Side-chain recognition between a minibinder and pyridoxamine 5'-phosphate oxidase

The target was pyridoxamine 5'-phosphate oxidase from Desulfuromonas sp. Its binding site combined a helical stretch rich in methionine and alanine with neighboring strands and loops, bordered by charged residues.

Target sequence: MNEESLLTAFDNHNGPGVIASSDGKGEVNAAVFGSVRRLDDQHVAMALGEGRTLDNLKVNGRAVYLFYREGKTVLEWQGARLYLDVVRFEDEGGLFASLVAEAEQQAGKMAARMLRCAVVFRIDSVRPLIDFGA

Starting binder, 68 residues in three helices: KTLREYEREFLDKMLEEFEKNGDSEGNKRSFYLFLIFFAQFVDRMRDLDKAGDEEAIEKYFKYIMEDD

The predicted pose of the binder on its target:
Amino acid sequence: MNEESLLTAFDNHNGPGVIASSDGKGEVNAAVFGSVRRLDDQHVAMALGEGRTLDNLKVNGRAVYLFYREGKTVLEWQGARLYLDVVRFEDEGGLFASLVAEAEQQAGKMAARMLRCAVVFRIDSVRPLIDFGA
Amino acid sequence: KTLREYEREFLDKMLEEFEKNGDSEGNKRSFYLFLIFFAQFVDRMRDLDKAGDEEAIEKYFKYIMEDD
């Protein structure tokens, strides 16, 4: 499966996924998120609140976003792993405001208030959910 | 106040806001996001409680629950 097909699967995924992060010193974390937005061919963004994921990304800008949806057989499972590098954090501005507004519309004012900043990621590489490799 | 009481208050108000915004049938994406935000709130509160930081718990909760 090529990168374009995997990014199309990302664009069509309208459900939860997992962000894996690390403090860069051996401690890892994984948490569920549902608001990762494609910005362009090379970037995705999300809004984050206070927590281990944001703490990790501020000290170690490497992450993996994993999403999947089960199919009736293993061959029909969909998903991918996006390997991400933090480019910047935005605690104001149009992108952050847009992500907060989306959260408010879809999940309410309390959810929106949890958000502290937008994180913009560069997509370093994309792997299939199941990589049969060579 | 216990973590369960904080969680119950958050859940009750979050559900009220969700229903007030006019999605009486629910949207699958909105339902997933509701669950995800609730889980994130619980995780944050449990981390603050494990650290013994009662002042941070009250500050975080008050900020989220207040209308400004």

The binder's first and third helices met target Met110 and Met114, while its second ran from target Gln106 past Val32 and Phe33 to Glu50 and Arg52. Each step applied one or more swaps to the incumbent, the best design so far. All structures and binding effects came from computation, and none was measured.

1. Ile64Trp enlarged a residue in the binder's third helix that had rested against target Met110 and Met114. Modeling suggested that the binder lost much of its affinity, and the swap was dropped. The variant could not be placed reliably on the target, so crowding by the bulky indole was only a plausible explanation.

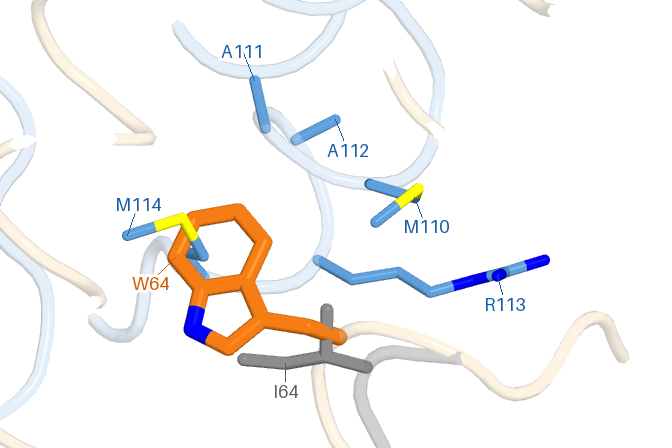
Ile64Trp laid onto the earlier pose near target Met110, Arg113 and Met114, with the old side chain gray, the new one orange and target residues blue. These views use one predicted model apiece and draw its polar contacts as dashes; the text goes by what most predictions agree on, which may be fewer bonds.

2. Asp67Glu lengthened an acid in the binder's tail that had only grazed target Arg113. The variant was predicted to bind about as well as before, and the incumbent stayed. Glutamate remained equally peripheral, apparently gaining nothing from its extra reach.

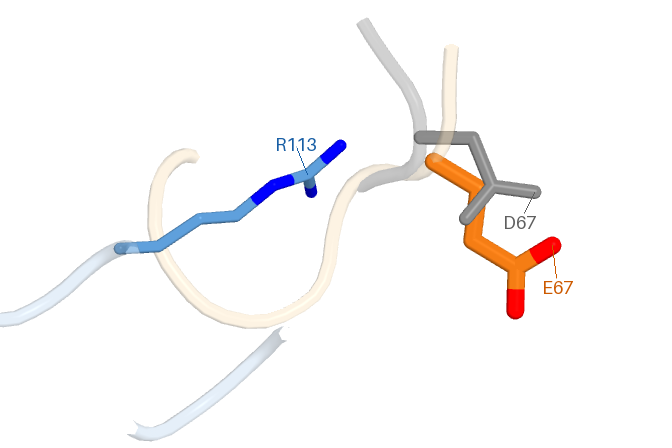
Asp67Glu beside target Arg113.

3. Leu33Asn put an amide in the second helix, where leucine had lain against target Gly34 and Gln106. The swap pushed predicted binding upward and was kept. Asparagine touched Gln106 and hydrogen-bonded to it, although binder Ser30 lost its bond to that residue's backbone. A polar partner probably suited the glutamine better than a hydrocarbon did.

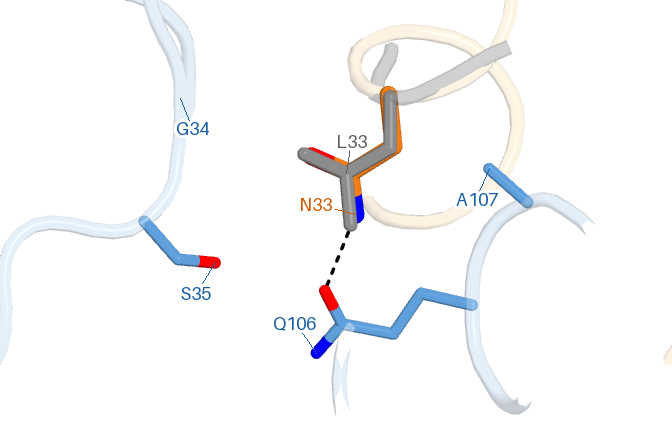
Leu33Asn with target Gly34, Ser35, Gln106 and Ala107.

4. Phe37Met replaced a second-helix ring nestled among target Ala103, Ala107, Ala111, Met114 and Leu115. The modeled binder lost affinity, so phenylalanine stayed. Methionine reached target Met110, Ala111 and Met114 but missed the rest, suggesting that a flexible chain filled this nonpolar hollow less completely.

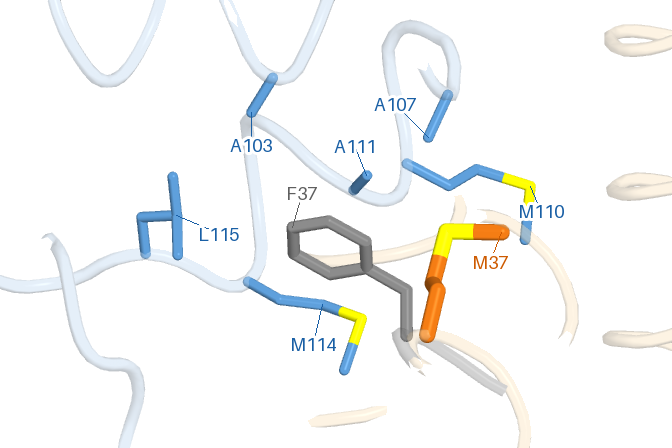
Phe37Met among target Ala103, Ala107, Met110, Ala111, Met114 and Leu115.

5. Phe37Asn exchanged the same ring, with its alanine, methionine and leucine contacts, for a small amide. The prediction was for far worse binding, and the swap was discarded. Asparagine touched only target Ala111, probably leaving the hollow underfilled and its own polar group poorly satisfied.

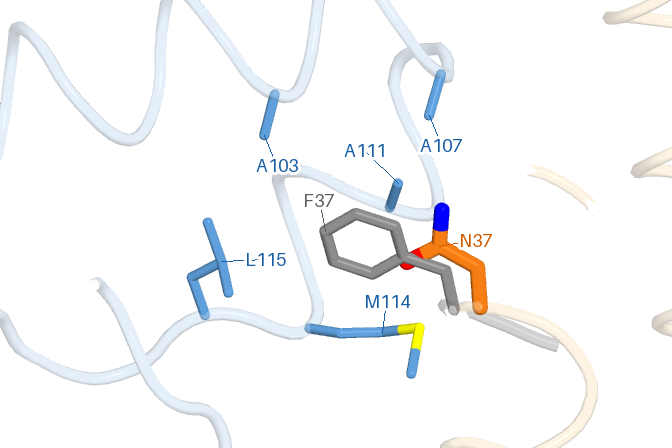
Phe37Asn among target Ala103, Ala107, Ala111, Met114 and Leu115.

6. Asp47Leu, Glu66Gln and Asp68Glu came together. Binder Asp47, in the second helix, had formed a salt bridge with target Arg52; in the tail, the Glu66 backbone had bonded to target Arg113, which Asp68 merely brushed. The set drove computed binding sharply downward and was dropped. Leu47 met target Gly51, Gln66 kept the backbone bond, and Glu68 stayed marginal. Losing the salt bridge may have mattered, but binder Glu17 and Gln40 also lost bonds to the target backbone, and no swap was isolated.

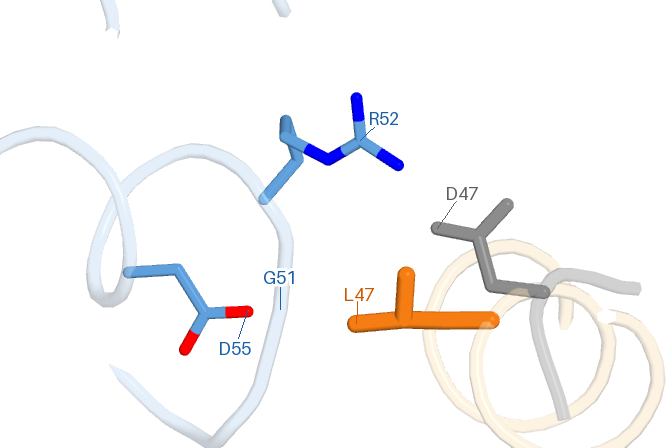
Asp47Leu with target Gly51, Arg52 and Asp55.

7. Met14His changed a first-helix residue that had leaned on target Met110. Modeling indicated a gain in affinity, and the variant became the incumbent. Histidine retained Met110 and added target Ala107, while binder Ser30 took over from Asn33 in packing against target Gln106. The compact ring may have fitted this edge of the nonpolar patch more closely.

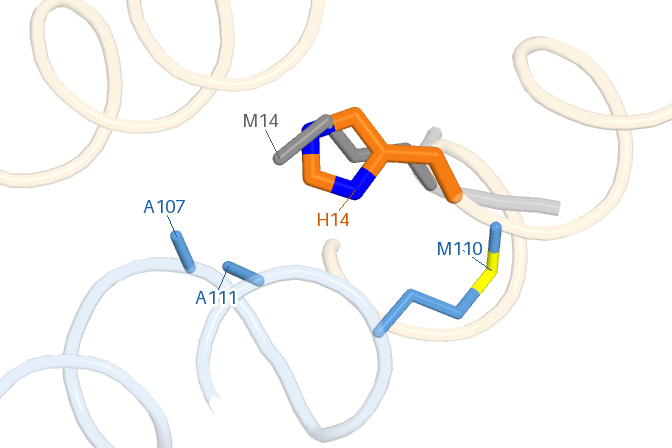
Met14His with target Ala107, Met110 and Ala111.

8. Asp23Leu removed a charge from the loop between the first two helices, where aspartate had skimmed target Gln105 and Gln106. This variant was predicted to bind far worse and was set aside. Leucine reached target Ala107, but binder His14 lost that contact and Phe37 lost target Ala103. The new packing seemed to come at the expense of existing packing.

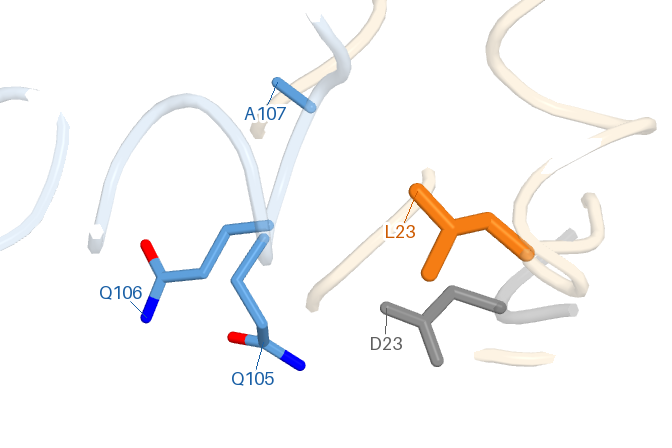
Asp23Leu near target Gln105, Gln106 and Ala107.

9. Asp23Tyr placed an aromatic ring at the same loop position, on the fringe of target Gln105 and Gln106. It moved predicted binding downward and was not kept. Tyrosine hydrogen-bonded to the Gln105 backbone, while binder Ser30 no longer lay against Gln106. These contacts did not clearly explain the decline.

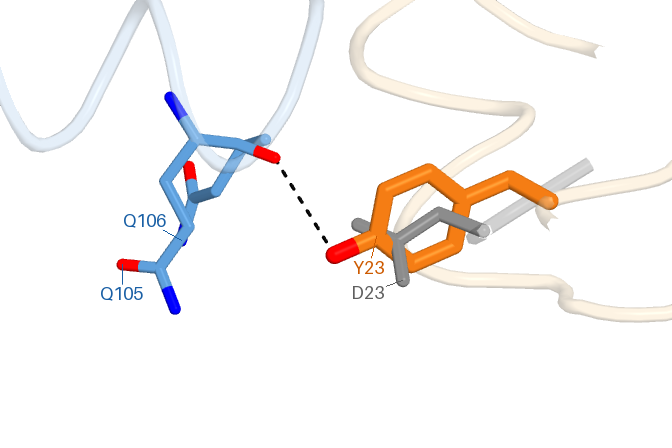
Asp23Tyr near target Gln105 and Gln106.

10. Gln40Glu altered a second-helix amide that had bonded to the backbone of target Val32 and rested on Phe33. Modeling suggested a loss of affinity, and glutamine stayed. Glutamate kept the Phe33 contact but lost the bond, probably because a carboxylate cannot donate a hydrogen to a backbone carbonyl.

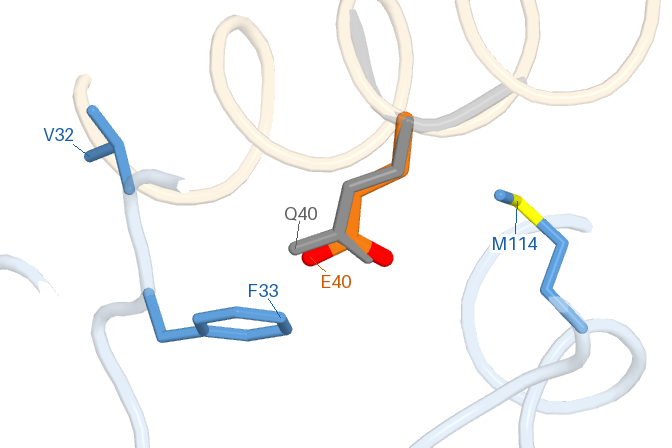
Gln40Glu with target Val32, Phe33 and Met114.

11. Phe37Tyr added a hydroxyl to the ring seated in the target's nonpolar hollow. The variant was computed to bind far worse and was rejected. Tyrosine kept target Ala107, Ala111 and Met114 but lost Ala103 and Leu115, and binder Asn33 lost its bond to target Gln106. Taken with the methionine and asparagine results, this implied a need for both phenylalanine's shape and its nonpolar tip.

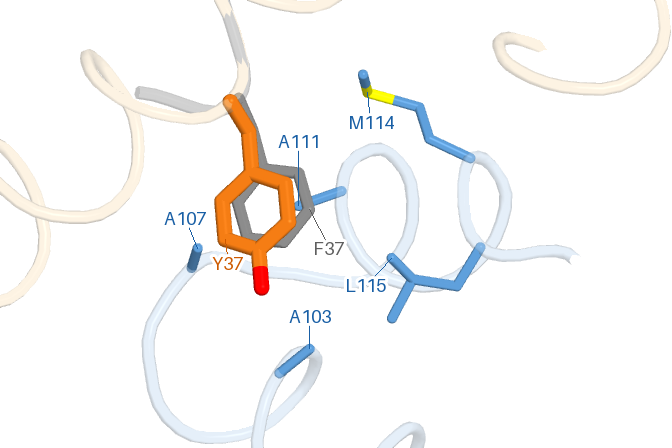
Phe37Tyr among target Ala103, Ala107, Ala111, Met114 and Leu115.

12. Glu17Gly removed a first-helix side chain that had lain against target Met110. Predicted binding fell steeply, and the incumbent stood. Glycine made no lasting contact, and binder Phe10, Lys13 and His14 each lost some packing. Because glycine favors flexibility, it may have loosened the helix as well as leaving a gap.

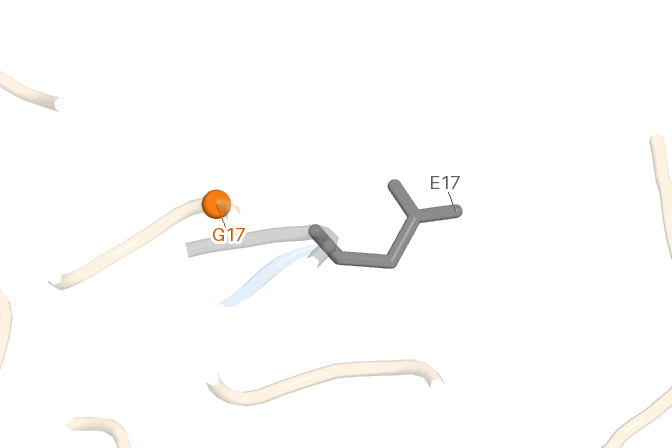
Glu17Gly, with the old binder laid onto the new pose and no target residue near enough to draw.

13. Lys13Gln, Phe18Trp and Ile64Leu changed the first and third helices. Lys13 had touched target Met110, Phe18 had grazed target Gln106 and Ala107, and Ile64 had contacted target Met110 and Met114. The modeled binder lost affinity, and all three were dropped. Gln13 kept its contact, Trp18 found no stable partner, and Leu64 traded Met110 for target Arg113. Binder His14 also lost its packing, a possible cause that could not be traced to one swap.

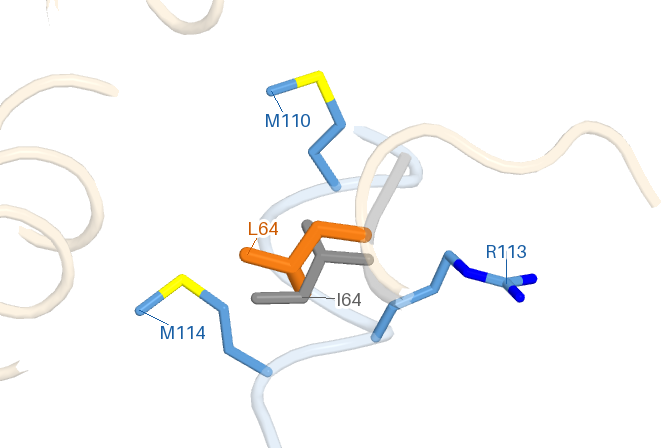
Ile64Leu with target Met110, Arg113 and Met114.

14. Asp23Leu, Arg44Tyr and Glu66Lys were combined. Asp23 had skimmed target Gln105 and Gln106, second-helix Arg44 had formed a salt bridge with target Glu50, and the Glu66 backbone had bonded to target Arg113. The variant was predicted to bind better, and all three swaps were carried forward. Leu23 stayed peripheral, Tyr44 lay against Glu50, and Lys66 kept the backbone bond and packed along Arg113 despite their like charges. Binder Ser30 replaced Asn33 in hydrogen-bonding to target Gln106. Since Asp23Leu alone had fared badly, its effect apparently depended on, or was outweighed by, one or both companions.

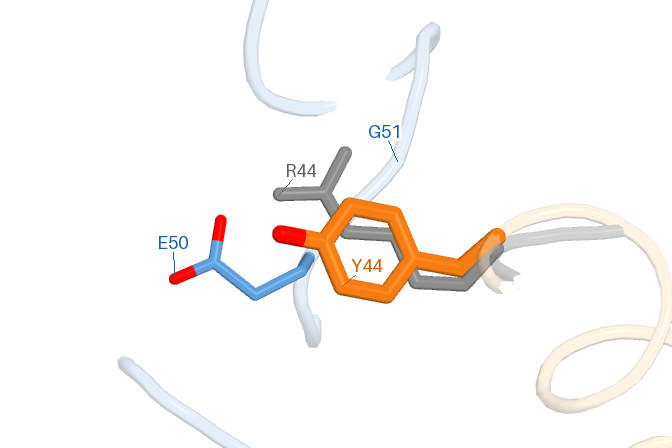
Arg44Tyr beside target Glu50 and Gly51.

15. Arg8Gln, Phe18Met and Tyr63Glu came next. In the first helix, Arg8 had made no lasting contact and Phe18 had brushed target Gln106; in the third, Tyr63 had rested on target Arg113. Together the swaps pushed computed binding downward, and none was kept. Gln8 and Met18 did not engage the target. Glu63 formed a salt bridge with target Arg116, but binder Arg29 lost its own with target Glu102 and Ser30 lost a bond to Gln106, perhaps outweighing the gain.

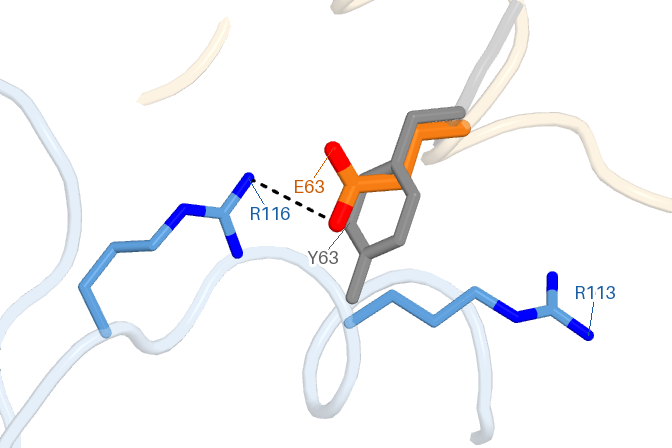
Tyr63Glu with target Arg113 and Arg116.

16. Phe18Met and Tyr63Glu, replacing the same rings near target Gln106 and Arg113, were joined by Gln40Ala, which removed the amide contacting target Val32 and Phe33. Modeling suggested reduced affinity, and the incumbent stayed. Met18 reached target Ala107 and Glu63 again paired with target Arg116, but Ala40 only grazed target Met114. The same binder Arg29 and Ser30 interactions disappeared, so the missing Val32 bond was just one possible cause.

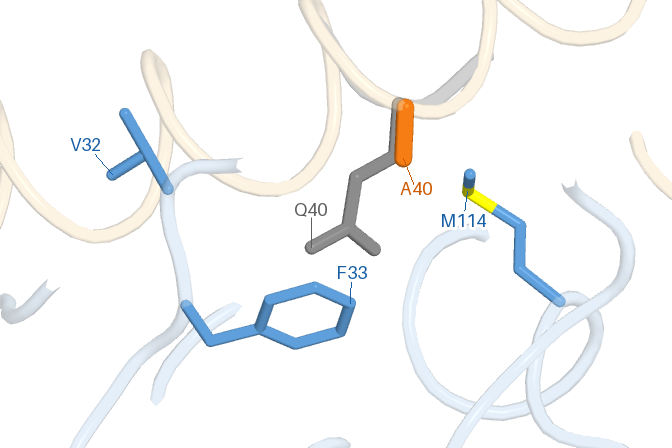
Gln40Ala with target Val32, Phe33 and Met114.

The best design overall emerged from step 14 and carried Met14His, Asp23Leu, Leu33Asn, Arg44Tyr and Glu66Lys. It was predicted to bind far better than the starting binder, through a confidently modeled interface.

Final sequence: KTLREYEREFLDKHLEEFEKNGLSEGNKRSFYNFLIFFAQFVDYMRDLDKAGDEEAIEKYFKYIMKDD

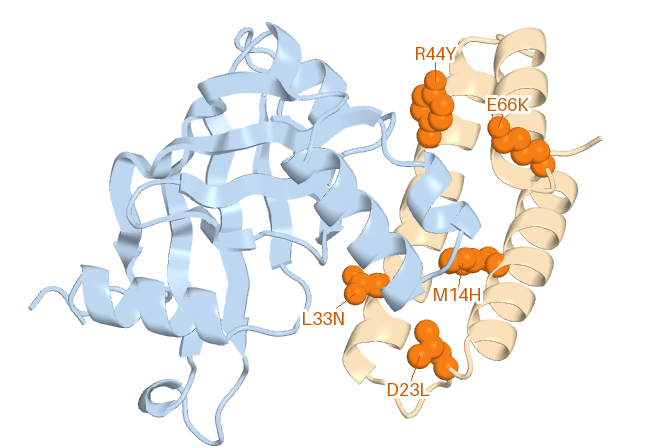
The final complex, with the target pale blue, the binder pale orange and side chains that differ from the start as orange spheres.

The predictions favored a nonpolar center, with binder Phe37 in the hollow around target Ala111, and binder Phe10, Phe41 and Ile64 covering the patch formed by target Met110 and Met114. Beside it, they preferred histidine to methionine at binder position 14 and glutamate to glycine at 17, where the final model showed hydrogen bonds to the backbone of target Lys109 and Met110.

Around that center, the favored designs matched polar groups: binder Asn33 and Ser30 at target Gln106, binder Gln40 at the target Val32 backbone, and binder Arg29 and Asp47 opposite target Glu102 and Arg52. Binder Leu23, Tyr44 and Lys66 were supported only as a set. The predictions argued against a flexible, small or hydroxylated side chain at binder position 37, tryptophan at 64, an acid at 40, and leucine or tyrosine introduced alone at 23. A new contact at the rim often failed to raise predicted affinity when established contacts were lost along with it.